A glutamine on one of the target's helices lies amid the binding site, where the framework, CDR2 and CDR3 of the starting nanobody all meet it. The target is a PqqD family chaperone of lasso peptide biosynthesis, from Actinomycetes.

Target sequence: MKQNDQTGATRFSRASTEYGDVVLDEKKGKYWHLNETATLVLTIFQQGGNHESAVSKLVAEYNVDAATAQVDVTVLYDQLQKVGLI

Starting nanobody: QVQLQESGGGLVQAGGSLRLSCAASGSGLSIKAAGWYRQAPGKQRELVAHSFSSGGILYADSVKGRFTISRDNAKNTVYLQMNSLKPEDTAVYYCNAYITIGKGPIYDYWGQGTQVTVSS

Here is the predicted structure of the unmutated complex.
Amino acid sequence: MKQNDQTGATRFSRASTEYGDVVLDEKKGKYWHLNETATLVLTIFQQGGNHESAVSKLVAEYNVDAATAQVDVTVLYDQLQKVGLI
Amino acid sequence: QVQLQESGGGLVQAGGSLRLSCAASGSGLSIKAAGWYRQAPGKQRELVAHSFSSGGILYADSVKGRFTISRDNAKNTVYLQMNSLKPEDTAVYYCNAYITIGKGPIYDYWGQGTQVTVSS
């Protein structure tokens, strides 16, 4: 299990295993299972990145077209906010 | 003009399975992302699972390994396969989808909900 520091000091912890990614909200005591694509976007926003940075990273790492990436980043941002991960 | 209709809910014994469907109707629509929420009596609506066009997926811990979200773009339908159901899964399940019509802007839409009741 791999531990990573998250933006905001100690609020969020991530465990990356051979078989999945888990993000713990240490304040609420809830955790979420994200695949690698969703985790990439979460990481960028938790580190203070913007929508443009997240889109560029998706396009570069997952070979998706920019229009698809723009939509997904917009929707991911909305959902991650609603669940409190950003 | 866009409408989301959930189906597949009902009464099932603990340990059983259900498959929820959410069909989007309307001309020229394209589902870009979709997910499922649930709300049990006296509780807040909670996200269950969400999928995205670039392949992103998110699950609540309480359903990971038991529920699978999927989508059939040709049918404009989103699915939630629910296995190993528990009484605590009892809730109204809502579909939420982000949709474009033609080259227009993206909006999200909600279904009316479908009741899932898991008896012990």
């Amino acid at each position: 299990m791999k531990q990573n520091d998250q933006t905001g000091a100690t609020r969020f912890s991530r465990a990356s295993t051979e078989y999945g990614d888990v993000v713990l909200d240490e304040k609420k005591g809830k955790y979420w299972h994200l695949n690698e694509t969703a985790t990439l976007v979460l990481t960028i926003f938790q580190q203070g990145g913007n929508h443009e940075s997240a889109v560029s990273k998706l396009v570069a790492e997952y070979n998706v077209d920019a229009a698809t990436a723009q939509v997904d980043v917009t929707v991911l941002y909305d959902q991650l906010q609603k669940v409190g991960l950003i | 003009q866009v409408q989301l209709q959930e189906s597949g809910g009902g009464l099932v014994q603990a340990g059983g399975s259900l498959r929820l469907s959410c069909a989007a109707s309307g001309s020229g629509l394209s589902i870009k992302a979709a997910g499922w929420y649930r709300q049990a009596p006296g509780k807040q609506r909670e996200l269950v699972a969400h999928s995205f066009s670039s392949g992103g997926i998110l699950y609540a811990d309480s359903v990971k390994g038991r529920f699978t979200i999927s989508r059939d773009n040709a049918k404009n339908t989103v699915y939630l396969q629910m296995n190993s159901l528990k009484p605590e899964d009892t809730a109204v399940y809502y579909c939420n989808a982000y949709i474009t019509i033609g080259k227009g802007p993206i909006y999200d839409y909600w279904g009316q909900g479908t009741q899932v009741t898991v008896s012990s």

That glutamine, Gln79, shares its helix with target Asp72, Val75, Leu76, Asp78 and Lys82. Nearby, target residues Tyr31 to Asn35 pair with the binder's backbone. Numbering is sequential along each chain and follows no antibody scheme. All structures, and the effect of every replacement, come from computer prediction rather than measurement.

The mutant Asn96→His, in the binder's CDR3, shows no real change in predicted affinity. Asparagine only grazes target Gln79, and histidine brushes Gln79 and Lys82 just as lightly, so little seems to be gained or lost. The starting design remains the current lead.

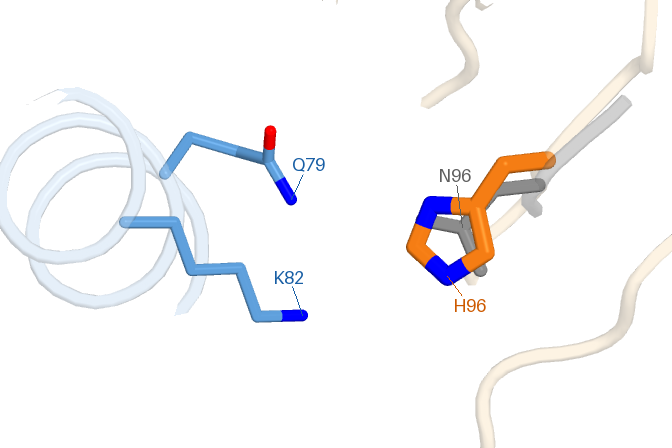
Binder Asn96→His beside target Gln79 and Lys82, with the old side chain gray, the new one orange and target residues blue. Throughout, dashed lines are the polar contacts of just the one model drawn; the text counts only contacts that most of the models share.

The computed verdict on Ile57→Thr, in CDR2, is improved binding. Both residues make the same backbone hydrogen bonds with target Asn35, but the neighbouring binder Gly56 gains a backbone hydrogen bond to target Thr37. A smaller, more polar side chain may help the loop settle against this polar patch. Thr57 is carried forward.

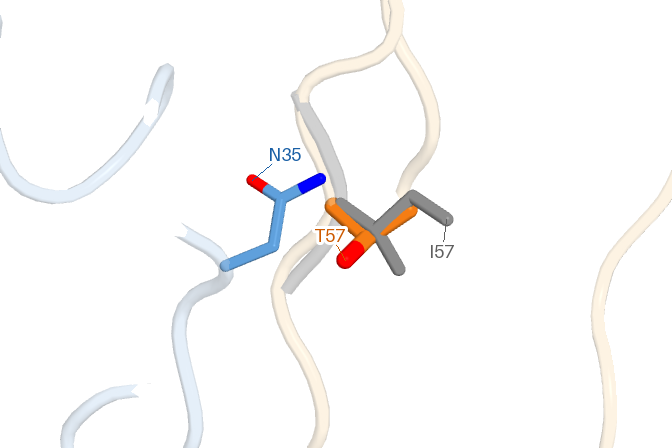
Binder Ile57→Thr beside target Asn35.

Versus the current lead, the CDR3 mutant Asp108→Glu is predicted to be the stronger binder. It keeps the salt bridge to target Lys82, and binder Tyr98 gains a hydrogen bond to that lysine. The longer acid may position Lys82 better, enough to offset coming close to the like charge of target Asp78. Glu108 is kept.

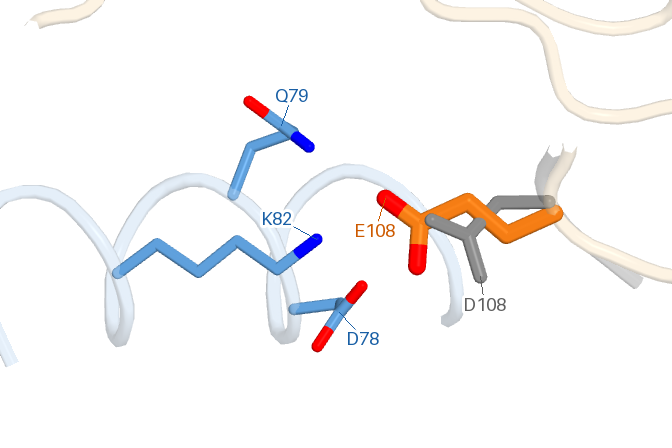
Binder Asp108→Glu with target Asp78, Gln79 and Lys82.

The expected change in binding for Thr57→Asn, in CDR2, is a decrease. Asparagine preserves the backbone bonds with target Asn35 and adds packing against it, so the contacts do not explain the loss. Polarity alone is evidently not enough, and Thr57 stays.

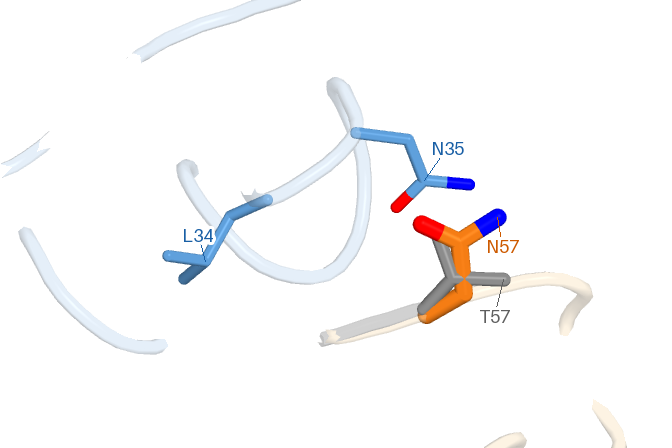
Binder Thr57→Asn with target Leu34 and Asn35.

For the Thr57→Val mutant, modelled affinity falls relative to the current lead. Valine also keeps the backbone bonds and rests against target Asn35, but binder Tyr98 loses its hydrogen bond to target Lys82. Valine has nearly threonine's shape, with a methyl in place of the hydroxyl, which suggests that this position prefers a hydroxyl on a compact side chain.

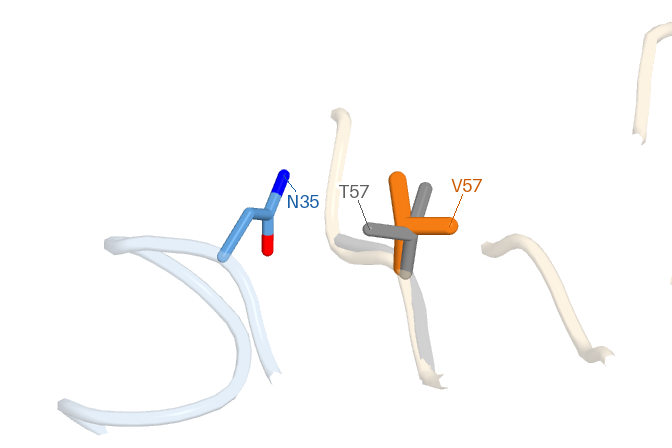
Binder Thr57→Val next to target Asn35.

With Phe52→Tyr in CDR2, the nanobody is predicted to bind far less readily. Phenylalanine lies against target Val75, Leu76 and Gln79, and tyrosine additionally reaches Asp72. However, binder Gly56 loses its bond to target Thr37, and binder Leu58 loses contact with target Leu34. Making room for the hydroxyl probably shifts the loop, and Phe52 is retained.

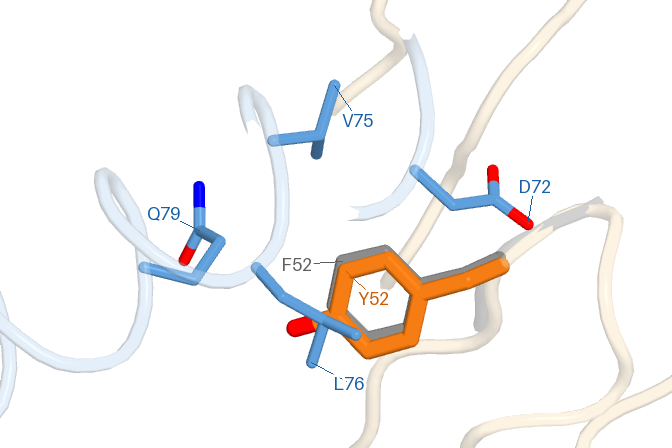
Binder Phe52→Tyr against target Asp72, Val75, Leu76 and Gln79.

The CDR2 mutant Gly56→Ala, modelled against the target, has about the same affinity. It gives up the backbone bond to target Thr37 and instead packs against Thr37, Ala38 and Leu76, while binder Tyr37 gains packing on target Gln79. The exchange appears even, and the current lead keeps Gly56.

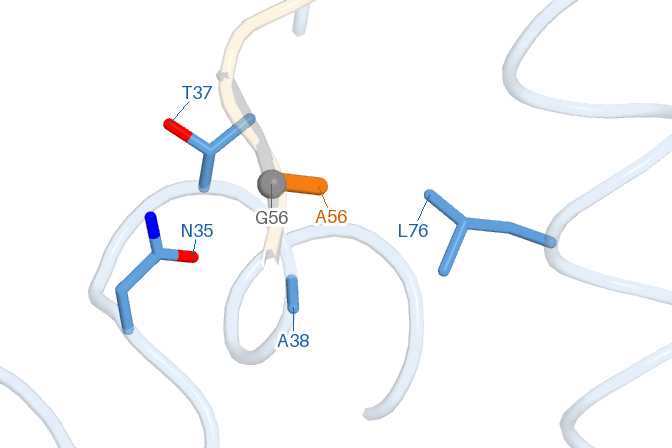
Binder Gly56→Ala with target Asn35, Thr37, Ala38 and Leu76.

For the binder's Leu58→Phe, also in CDR2, the predicted verdict is reduced binding. Leucine touches target Trp32 and Leu34. The ring leaves Trp32, keeps Leu34 and extends to Ala38, Leu76, Gln79 and Leu80. Despite this wider reach, it may be too bulky for the space between strand and helices, and it is not adopted.

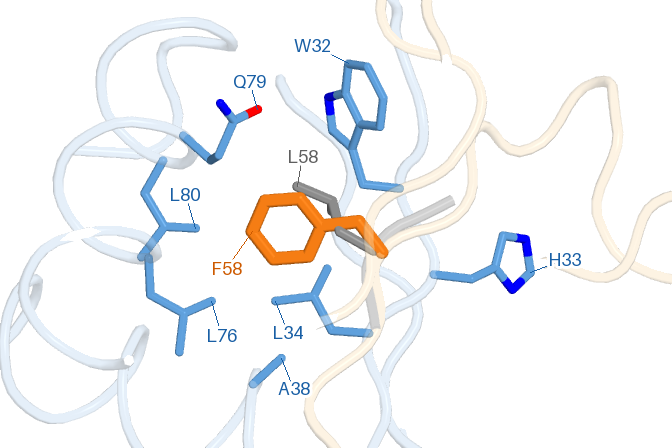
Binder Leu58→Phe among target Trp32, Leu34, Ala38, Leu76, Gln79 and Leu80.

Compared with the current lead, Gly56→Phe is expected to be a much weaker binder. The backbone bond to target Thr37 disappears, and the ring presses on the target's Thr37, Ala38, Val41, Leu58, Asp72, Val73 and Leu76. Since a methyl is tolerated here, these contacts probably signal crowding.

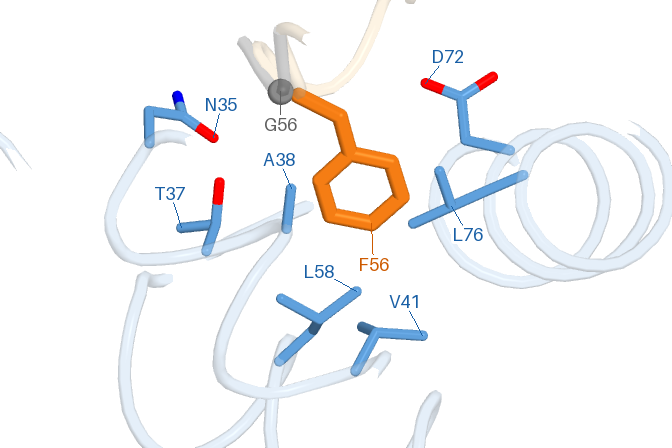
Binder Gly56→Phe among target Thr37, Ala38, Val41, Leu58, Asp72 and Leu76.

The replacement Tyr98→Leu, in CDR3, brings a large decrease in computed binding. Tyrosine covers target Val75 and Gln79 and hydrogen-bonds to Asp78, Gln79 and Lys82. The mutant cannot be placed reliably on the target, so its contacts are unknown. Leucine lacks both the ring and the hydroxyl, and either loss could matter. Tyr98 stays.

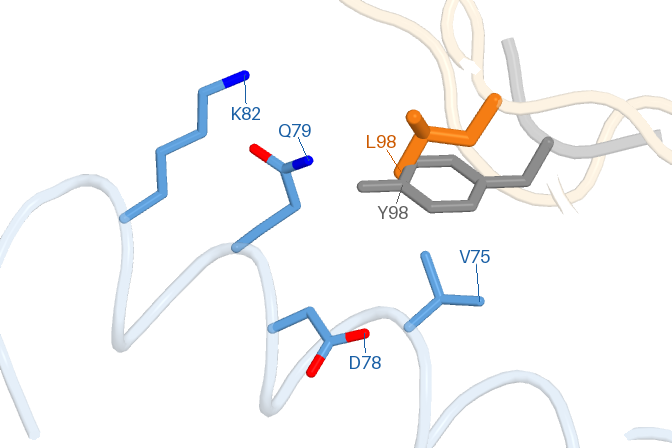
Binder Tyr98→Leu with target Val75, Asp78, Gln79 and Lys82.

For the CDR2 mutant Ser54→Gly, predicted affinity rises. Serine packs against target Val64 and Asp72 and bonds to Asp72 through both side chain and backbone. Glycine keeps only the backbone bond, and binder Tyr98 loses its bond to target Lys82. These losses do not account for a gain, though glycine may let the turn adopt a less strained shape. Gly54 joins Thr57 and Glu108 in the current lead.

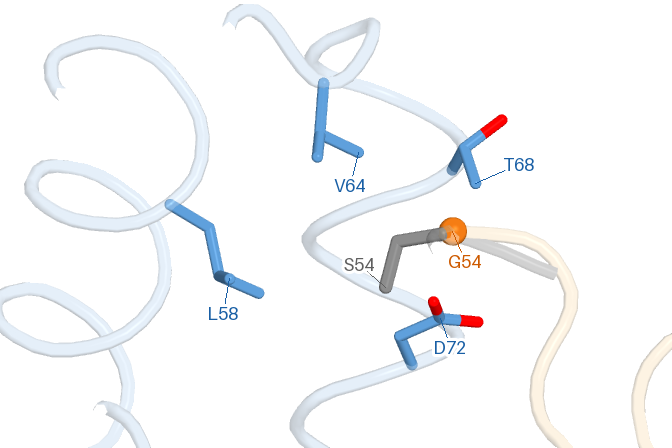
Binder Ser54→Gly near target Leu58, Val64, Thr68 and Asp72.

Carrying Phe52→Val, the nanobody is expected to bind much less readily. No trustworthy arrangement of the complex emerges. The short, branched valine probably cannot span target Val75, Leu76 and Gln79 as the ring does, and the current lead is unchanged.

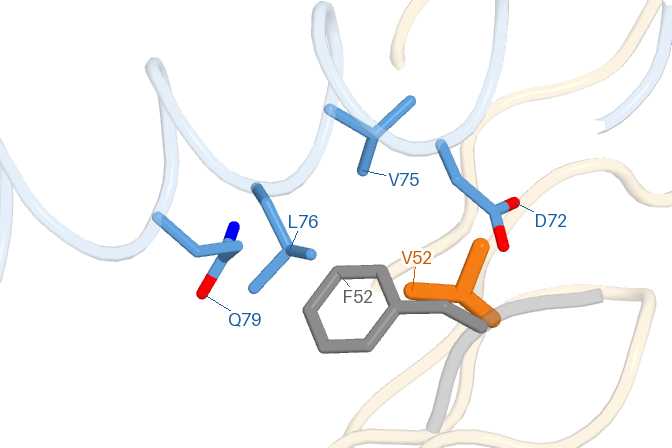
Binder Phe52→Val laid onto the earlier design's pose, with target Asp72, Val75, Leu76 and Gln79.

The mutant Gly56→Leu shows a large loss in modelled affinity. Contacts with target Thr37, Ala38, Asp72 and Leu76 replace the backbone bond to Thr37. Binder Phe52 trades target Gln79 for Asp72, binder Thr57 loses a hydrogen bond to target Asn35, and binder Tyr98 stops packing against Gln79. Bulk here seems to disturb the interface well beyond its own position.

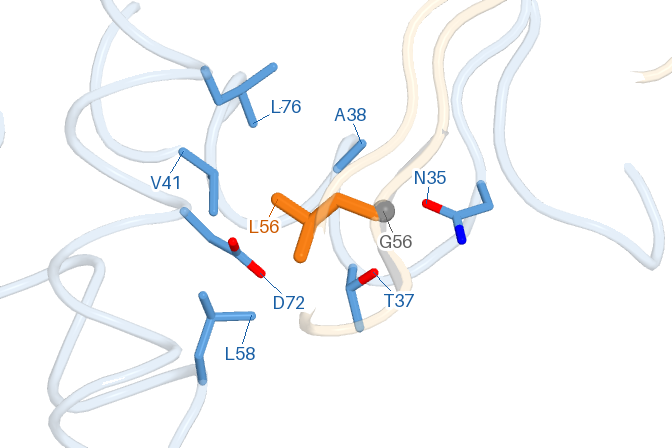
Binder Gly56→Leu among target Asn35, Thr37, Ala38, Asp72 and Leu76.

The computed verdict on Gly54→Asn is sharply reduced binding. Asparagine touches target Thr37 and Asp72 but forfeits the backbone bond to Asp72. Binder Ser53, Gly56 and Thr57 lose hydrogen bonds to target Asp72, Thr37 and Asn35 respectively, although binder Tyr98 regains its bond to target Lys82. The larger side chain likely pushes the turn out of place, and Gly54 stays.

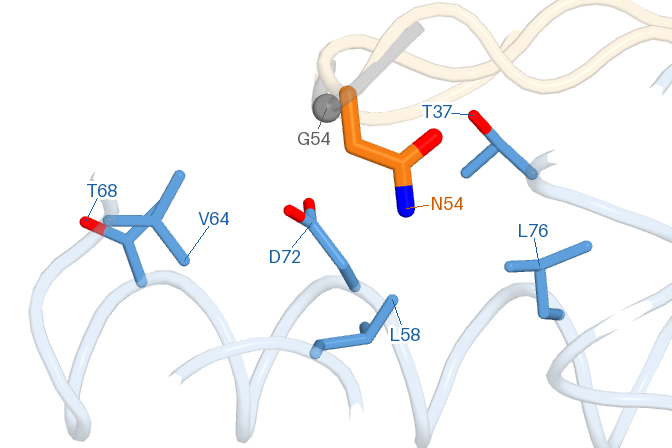
Binder Gly54→Asn near target Thr37, Val64, Thr68 and Asp72.

Against the current lead, Gly56→Asp is predicted to be by far the weaker binder. Where glycine bonds to target Thr37, aspartate yields no dependable model to inspect. It plausibly forces both bulk and charge into a tight, partly hydrophobic space, and Gly56 remains.

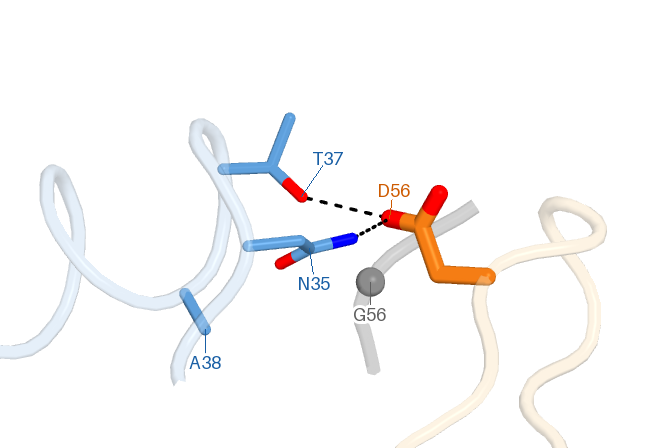
Binder Gly56→Asp with target Asn35, Thr37 and Ala38.

The expected change in binding for the binder's Leu58→Ile is an increase. Leucine contacts target Trp32 and Leu34, whereas isoleucine contacts only Leu34, so the contacts leave the gain unexplained. Side chains that branch close to the backbone favor extended strands, which may steady the segment that pairs with the target. Ile58 is carried forward.

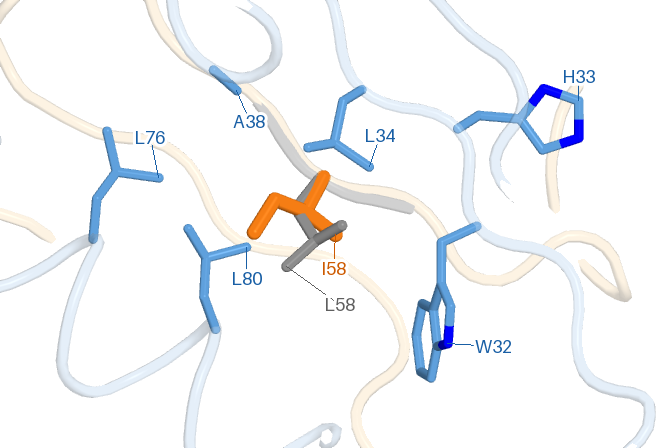
Binder Leu58→Ile among target Trp32, Leu34, Ala38, Leu76 and Leu80.

For the Phe52→Leu mutant, computed affinity falls steeply. Leucine keeps target Val75 and Leu76 but exchanges Gln79 for Asp72, while binder Ile58 gains contact with target Leu76. Hydrophobic character alone appears insufficient without the flat ring, and Phe52 stays.

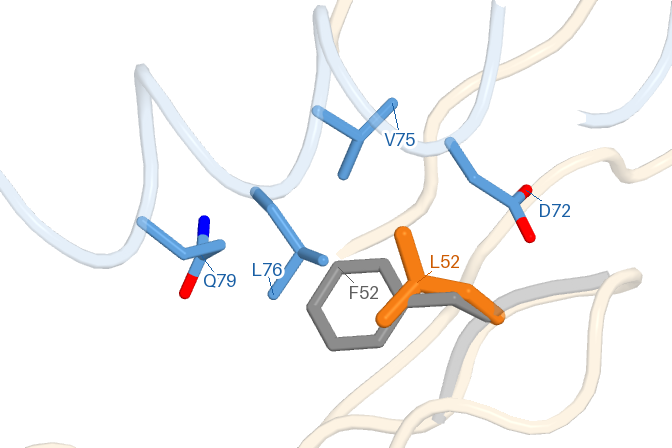
Binder Phe52→Leu against target Asp72, Val75, Leu76 and Gln79.

The best design overall combines Ser54→Gly, Ile57→Thr, Leu58→Ile and Asp108→Glu. Its interface is modelled with confidence, and it is predicted to bind far better than the starting nanobody.

Final sequence: QVQLQESGGGLVQAGGSLRLSCAASGSGLSIKAAGWYRQAPGKQRELVAHSFSGGGTIYADSVKGRFTISRDNAKNTVYLQMNSLKPEDTAVYYCNAYITIGKGPIYEYWGQGTQVTVSS

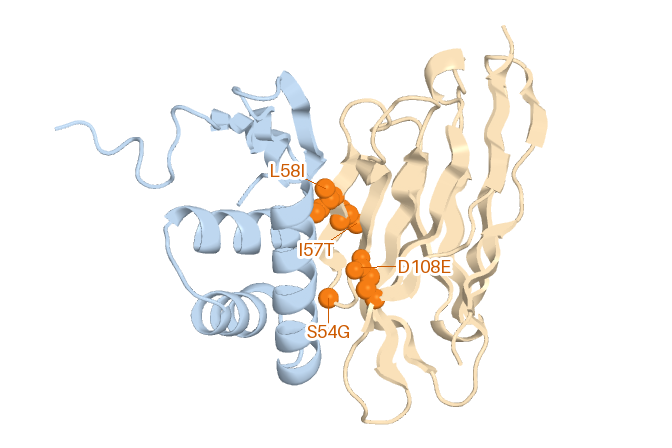
The final complex, with the target pale blue, the binder pale orange and the side chains that differ from the start as orange spheres.

On this target, the predictions favor two binder aromatics against the helix bearing Val75 and Gln79. Position 52 prefers plain phenylalanine over tyrosine, leucine or valine, and position 98 prefers tyrosine, which can both pack and hydrogen-bond, over leucine. Alongside them, glutamate at binder position 108 suits target Lys82 better than aspartate does.

In CDR2, the predictions favor glycine at 54, glycine or at most alanine at 56, threonine at 57 and isoleucine at 58, a combination that holds backbone bonds to target Asp72, Thr37 and Asn35. Binder Tyr59 and Asp61 pair with the target's strand, and binder Leu47 and Ala60 cover target Trp32, though these positions are untested. The replacements to avoid put bulk at 54, bulk or an acid at 56, or a phenyl ring at 58. In this loop, a side chain that touches more of the target often gives weaker predicted binding.